Researcher: The target is an archaeal transcriptional regulator of the ArsR family, possibly just one domain of it. The binder is an antibody Fv, numbered sequentially along each chain.

Target sequence: MKEWIWYQYPWTRLEDTTQFIQKMLSDEGKKKKEWSIEEIIEKFKEWYGIDVGKNYYEMAMDLLEKEGFIVKEVHNGKTMYRIKG

Starting design: VH: DVQLQESGPSLVKPSQTLSLTCSVTGDSVILGFLSWIRKFPGNRLEYMGYVFLNSLIYYNPSLKSRISITRDTSKNQYYLDLNSVTTEDTATYYCANVSLGYWGQGTLVTVSA VL: DIVLTQSPATLSVTPGNSVSLSCRASQSIEDFLHWYQQKSHESPRLLIKYASQRMSGIPSRFSGSGSGTDFTLSINSVETEDFGMYFCQQGFQLPTTFGGGTKLEIK

Computed backbone of the complex, before any changes:
């Protein structure tokens, strides 16, 4: 697991991205339980009409995993995210 | 539809611990970050810290040795403890999700002998 | 900590006129500057995020501009419900900090 250095990134962007992904996945996760990072980015852009940069998506997903909202799994060398609940 | 409401004593004596509760009603899934902010007489705002989901905490270094922010998921409640208060801790205390713009109504806490 | 300096401290205006409120940061905060309104005995109300992005439900007479260290909140054709305190907040680094406020009052 990467070490997080939260203060290296503008705080509002990380806070927003994390909470917006959490909200999106709470709704979309009722029908789809496993996601690649590419699918998450595509759906995020569809929901919010913005792209926040790859690093913010990755940091937000790592934070959500660390706090138990999702589980990170590796299938055939590809990272997949499974929504808990 | 999310509502935040602060509660606790309105008067605390110097050297005691100030303890406040933030009660969350409505769709709690929206609240990832729960923050405490206080507003001093004279309109100065100070960010105190947050808890994220279950365990990730940030405290303003100015308060680090005195502050504790915790949660109880079974009650949808968040707690602020501020130890060893002085009259300088007199303020209106808010709980908030800052990025989403949800703020409680605030509760005035006076620290007085 | 990043210091935000708001000016003027008090701004008197006749309804119908336009005003600009200033917020200056002690270092570059890019566009991570947010504006709040707070009326007496009310919670802060988030008006603008990211220097210029108006929140849903905020009247179009409110606009924000700036980047780096100098930021402006503009209110075109001030209405009577606009009087109160205005704060800027930086979201660039923790701890997030607030300006000292500008009081907008009736002339």

Where does the antibody sit?

Modeller: On a mostly helical surface: target W6, the stretch from loop residue P10 to Q19, and L63 and E67. All structures and binding outcomes here are computed, not measured.

Researcher: What does heavy-chain I30T do in CDR-H1?

Modeller: The isoleucine has no steady target contact. With threonine the design ranks higher and becomes the best design so far. The new residue packs against target K23, and its backbone hydrogen-bonds to Q19. The heavy-chain G32 backbone also gains bonds to target Q19 and Q22, so the benefit may come from how the loop settles.

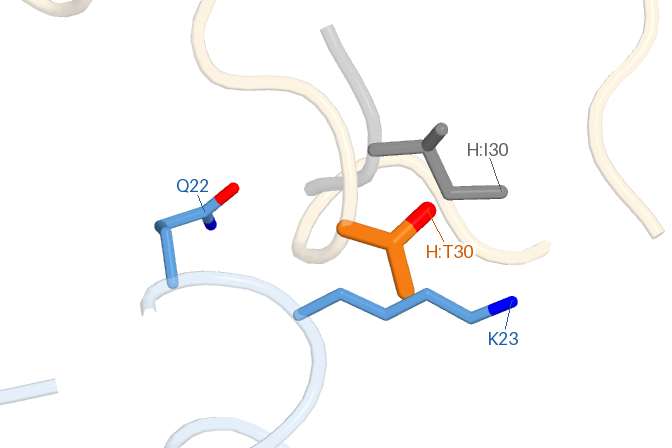
Heavy-chain I30T near target Q22 and K23, with the old side chain gray, the new one orange and target residues blue. Throughout, dashed lines are the polar contacts of just the one model drawn; the text counts only contacts that most of the models share.

Researcher: And adding heavy-chain I57T, in CDR-H2?

Modeller: This isoleucine also lacks a steady contact. The design ranks higher, so both threonines carry forward. The new one makes no steady contact either. Heavy-chain L53 now reaches target F69, but any effect seems indirect.

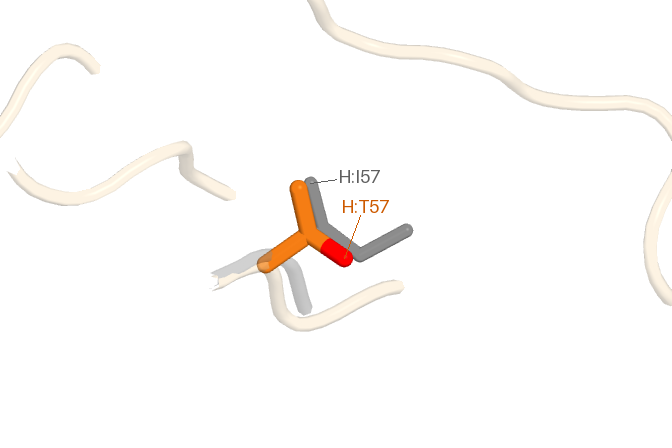
Heavy-chain I57T, with no target residue close enough to draw.

Researcher: What about light-chain L94I, in CDR-L3?

Modeller: The leucine packs against target W11. The change ranks lower and is dropped. Isoleucine still touches W11, but branching nearer the backbone may fit the ring less well.

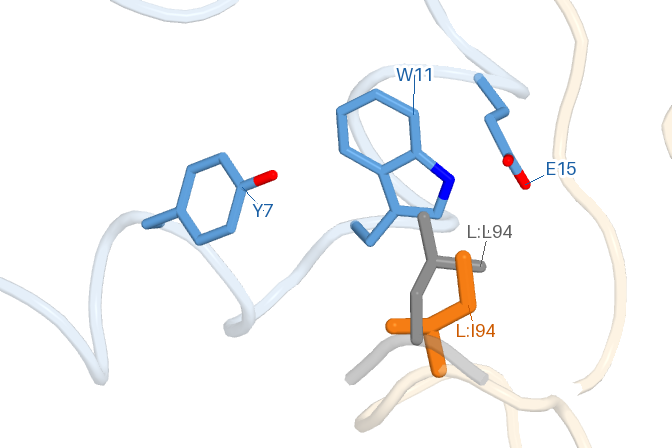
Light-chain L94I with target Y7, W11 and E15.

Researcher: Suppose heavy-chain F33R and Y50I come with light-chain F32Y and L94V.

Modeller: Heavy-chain F33 lies against target W11, E15 and T18, heavy-chain Y50 and light-chain L94 against W11, and light-chain F32 against P10 and R13. This design ranks far lower. Arginine forms a salt bridge with target E67 and the new tyrosine bonds to R13, but arginine leaves W11 and isoleucine only grazes it. Lost aromatic packing is a plausible cause, though no single change can be blamed.

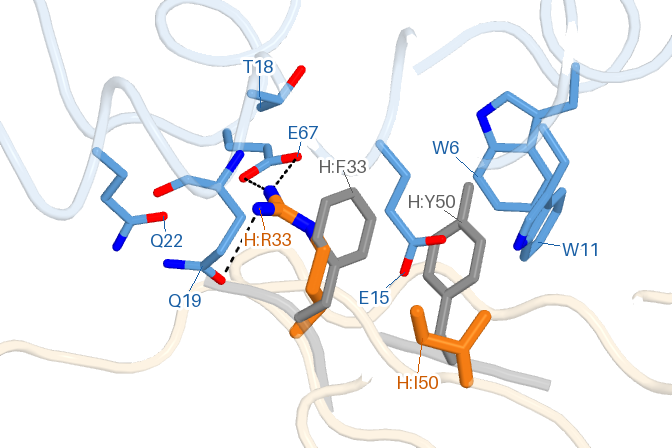
Heavy-chain F33R and Y50I with target W6, W11, E15, T18, Q19, Q22 and E67.

Researcher: And heavy-chain F33H alone?

Modeller: Besides its packing, the phenylalanine makes a backbone bond to target Q19. Histidine ranks far lower. That bond survives, but packing on target W11 and T18 goes and the pose shifts. A smaller, more polar ring apparently cannot fill the same role.

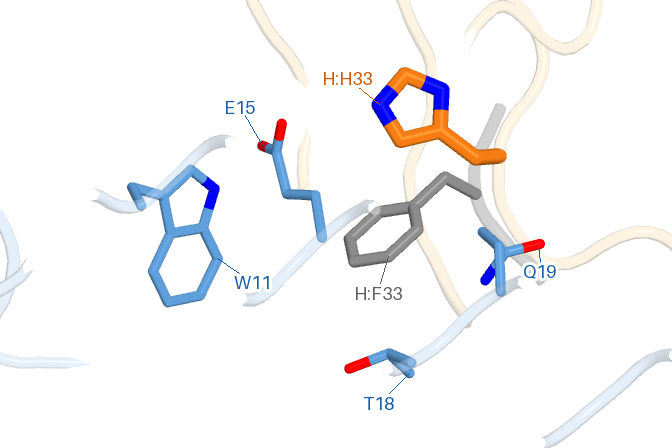
Heavy-chain F33H with target W11, E15, T18 and Q19.

Researcher: How does light-chain L94V fare by itself?

Modeller: It replaces the leucine on target W11, and it ranks lower. Valine touches target Y7 and W11, while light-chain H34 loses its bond to target T12. As with isoleucine, early branching may suit this spot poorly.

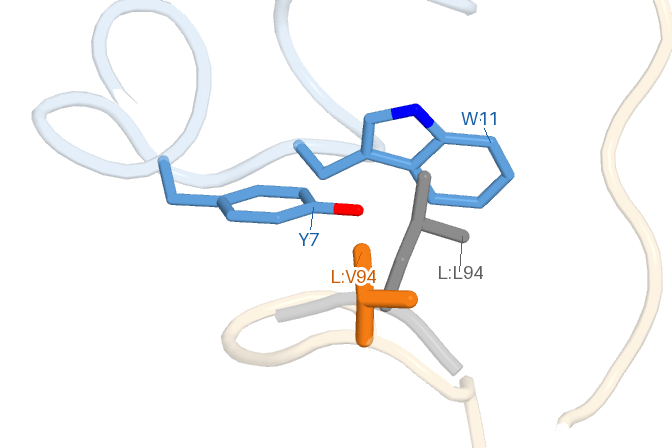
Light-chain L94V with target Y7 and W11.

Researcher: Take heavy-chain S99A and L100V with light-chain Y50R and L94I.

Modeller: In CDR-H3, the serine hydrogen-bonds to target D16 and the leucine packs on Q19 and F20. Light-chain Y50 touches target T12 and bonds to D16, and light-chain L94 meets W11. The combination ranks far lower. Both of those D16 bonds vanish, valine keeps only F20, and arginine sits near target R13, another positive charge. Each could contribute, as could the isoleucine, already unfavorable alone.

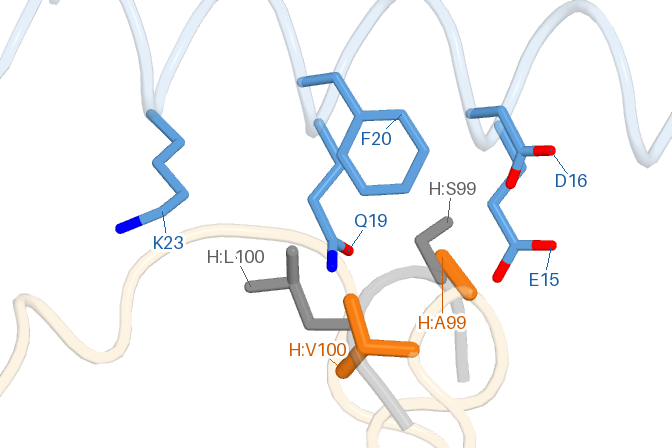
Heavy-chain S99A and L100V with target E15, D16, Q19, F20 and K23.

Researcher: What of heavy-chain S55D and V98Y with light-chain D31G and Y50P?

Modeller: The serine bonds to target E67, the valine grazes E15, the aspartate has no steady contact, and the tyrosine meets T12 and D16. Together the changes rank far lower. The new tyrosine bonds to target E15, but proline and glycine make no steady contact. The new aspartate crowds target E67 with a like charge, so repulsion is one suspect.

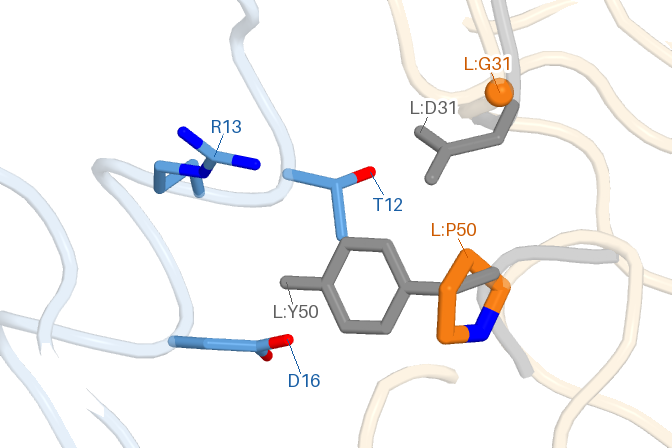
Light-chain Y50P and D31G with target T12, R13 and D16.

Researcher: And light-chain Y50L on its own?

Modeller: This removes the CDR-L2 tyrosine that packs on target T12 and bonds to D16. The design ranks about the same, and tyrosine stays. Leucine merely brushes target T12 and R13, which suggests the tyrosine's contacts are dispensable.

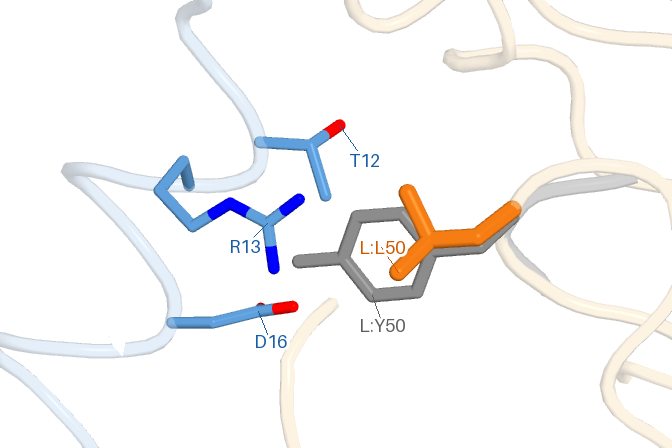
Light-chain Y50L with target T12, R13 and D16.

Researcher: What happens with light-chain G91S?

Modeller: This CDR-L3 glycine bonds backbone to backbone with target W11 and T12. With serine, the design ranks far lower. It packs against T12 and keeps a bond to it, but the backbone pairing is lost. Even a small side chain probably prevents that close approach.

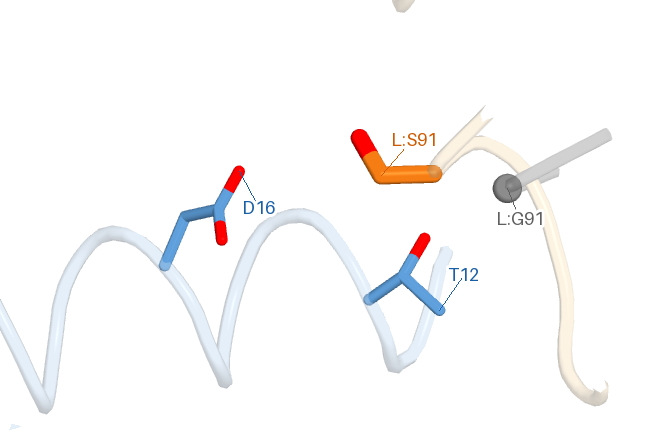
Light-chain G91S with target T12 and D16.

Researcher: Consider heavy-chain L31I, G32L, Y50R and S99D.

Modeller: The leucine skims target Q19 and Q22, the glycine backbone bonds to Q19, the tyrosine packs on W11, and the serine bonds to D16. The result ranks far lower. The new leucine adds packing and arginine pairs with target E15, but aspartate lands beside the acidic E15 and D16. Heavy-chain F33 also loses target W11 and T18. Repulsion and disturbed packing may both count.

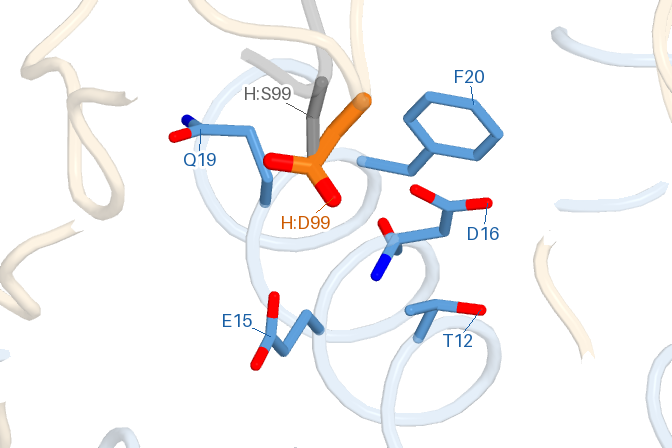
Heavy-chain S99D with target T12, E15, D16, Q19 and F20.

Researcher: What about heavy-chain V98I?

Modeller: The valine only grazes target E15. The ranking is essentially unchanged, and valine stays. Isoleucine grazes E15 too, so the extra carbon seems to add little. The contact from heavy-chain L53 to target F69 disappears without evident cost.

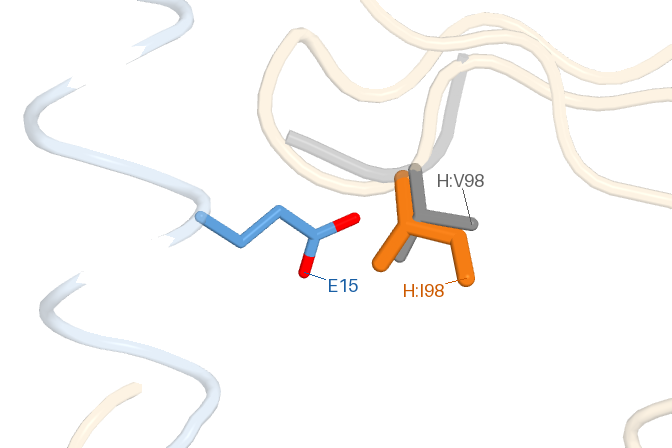
Heavy-chain V98I with target E15.

Researcher: And heavy-chain G32I, F33P, F52Y and L53F together?

Modeller: The first two residues bond to target Q19 through their backbones, and heavy-chain F33 packs on W11, E15 and T18. Heavy-chain F52 covers target T18, L63, L64 and E67, while the leucine touches Q22, E67 and F69. This ranks far lower. The pose shifts, tyrosine moves to target Y7 and E15, and CDR-H2 loses bonds to E67. Proline lacks both an aromatic ring and a backbone NH, which may contribute.

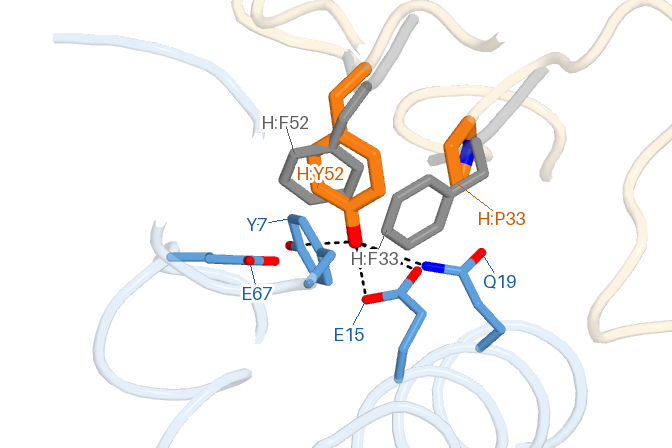
Heavy-chain F52Y and F33P with target Y7, E15, Q19 and E67, the old binder laid onto the new pose.

Researcher: How about heavy-chain F33M, F52L, L53T and N54L?

Modeller: These replace the same two phenylalanines and leucine, plus an asparagine that bonds to target E67. Again the design ranks far lower. Methionine keeps target W11 and E15, but the leucine at heavy-chain 52 loses T18, L63 and L64. Threonine bonds to target E67, while heavy-chain positions 54 to 56 lose their bonds to it. Hydrophobic character alone seems a poor substitute for the rings and hydrogen bonds.

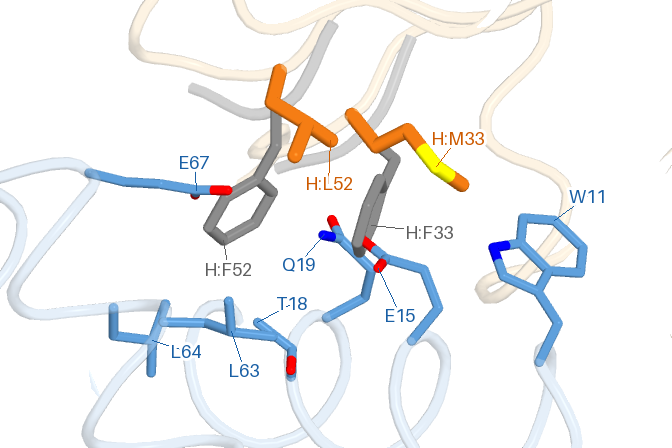
Heavy-chain F33M and F52L with target W11, E15, T18, Q19, L63, L64 and E67.

Researcher: Suppose heavy-chain L53V, Y58W and S99D join light-chain G91T.

Modeller: The leucine packs on target Q22, E67 and F69, and the tyrosine has no steady contact. The serine bonds to target D16, and the glycine to the W11 and T12 backbone. The design ranks far lower, with a pose too uncertain to read contacts from. Added acid near target D16 and bulk replacing the glycine are possible causes.

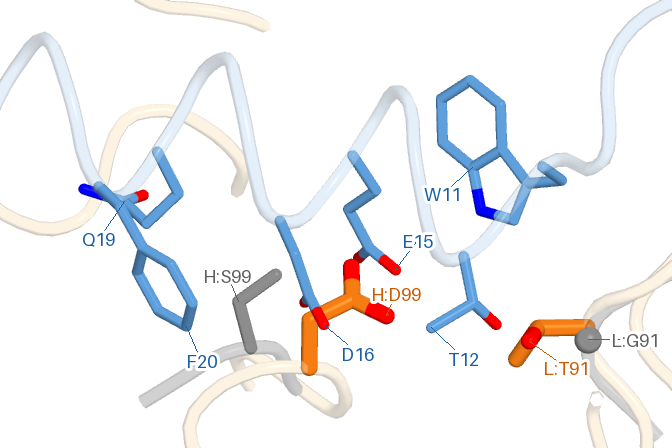
Heavy-chain S99D and light-chain G91T with target W11, T12, E15, D16, Q19 and F20, the variant laid onto the earlier design's pose.

Researcher: What does heavy-chain S99L do alone?

Modeller: The serine sits against target D16 and Q19, bonding to D16. Leucine ranks far lower, and no reliable pose emerges. Presumably this polar spot needs a small hydrogen-bond donor, which alanine and aspartate also fail to supply.

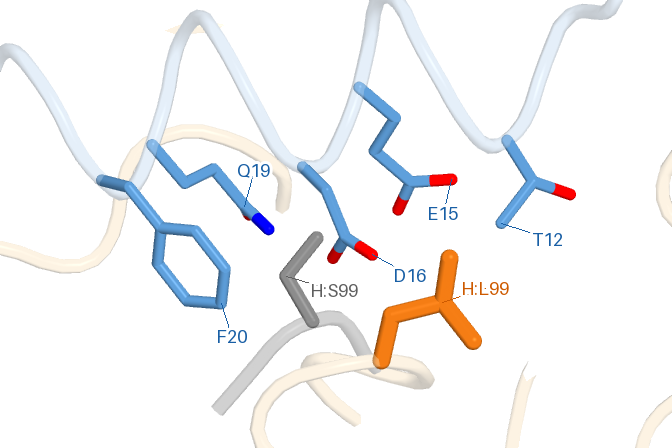
Heavy-chain S99L with target T12, E15, D16, Q19 and F20.

Researcher: And heavy-chain T30I, Y50F and V98L with light-chain D31E?

Modeller: In the best design so far, the threonine only brushes target Q22, the tyrosine packs on W11, the valine grazes E15, and the aspartate has no steady contact. This design ranks higher and is kept. Phenylalanine packs on both target W6 and W11, and the longer glutamate reaches R13 in a salt bridge. Either could help, but neither is isolated. Leucine still only grazes target E15. The restored isoleucine packs on target K23 and makes the backbone bond to Q19, so those contacts do not require threonine.

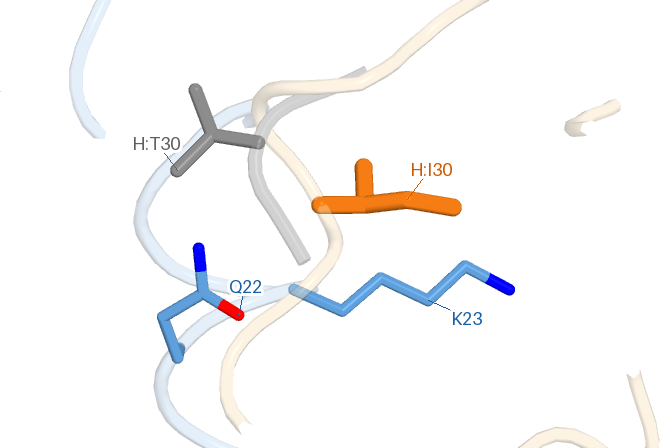
Heavy-chain T30I with target Q22 and K23, the old binder laid onto the new pose.

Researcher: Which design is best overall?

Modeller: That last one. It ranks far higher than the start, with a confidently predicted interface, and carries heavy-chain Y50F, I57T and V98L and light-chain D31E.

Final design: VH: DVQLQESGPSLVKPSQTLSLTCSVTGDSVILGFLSWIRKFPGNRLEYMGFVFLNSLTYYNPSLKSRISITRDTSKNQYYLDLNSVTTEDTATYYCANLSLGYWGQGTLVTVSA VL: DIVLTQSPATLSVTPGNSVSLSCRASQSIEEFLHWYQQKSHESPRLLIKYASQRMSGIPSRFSGSGSGTDFTLSINSVETEDFGMYFCQQGFQLPTTFGGGTKLEIK

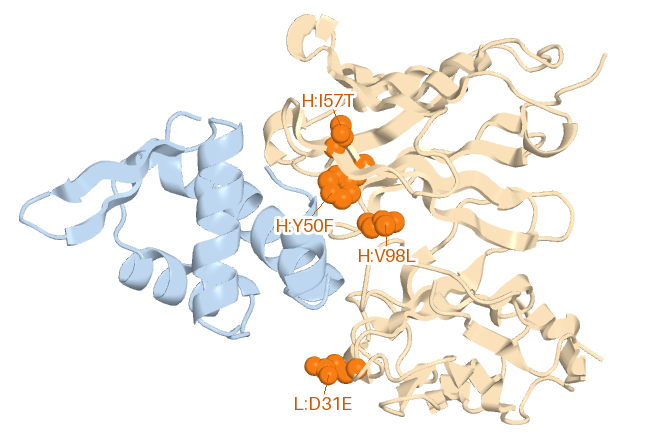
The whole final complex, with the target pale blue, the binder pale orange and side chains that differ from the start as orange spheres.

Researcher: So what does this target want from a binder?

Modeller: The predictions favor hydrophobic packing around target W11, from phenylalanine at heavy-chain 33, an aromatic ring at heavy-chain 50 and leucine at light-chain 94. They favor glycine at light-chain 91 for backbone pairing, and a small donor, serine, at heavy-chain 99 facing target D16.

With evidence only from combined changes, they also favor heavy-chain F52 over target L63 and L64, neutral hydrogen-bonding residues at heavy-chain 54 and 55 beside target E67, and light-chain E31 toward target R13. Light-chain 50 tolerates leucine, and heavy-chain 98 tolerates isoleucine.

They argue against bulk at light-chain 91 or heavy-chain 99, histidine at heavy-chain 33, and valine or isoleucine at light-chain 94. More tentatively, avoid acidic side chains against target E15, D16 or E67, and basic ones against R13.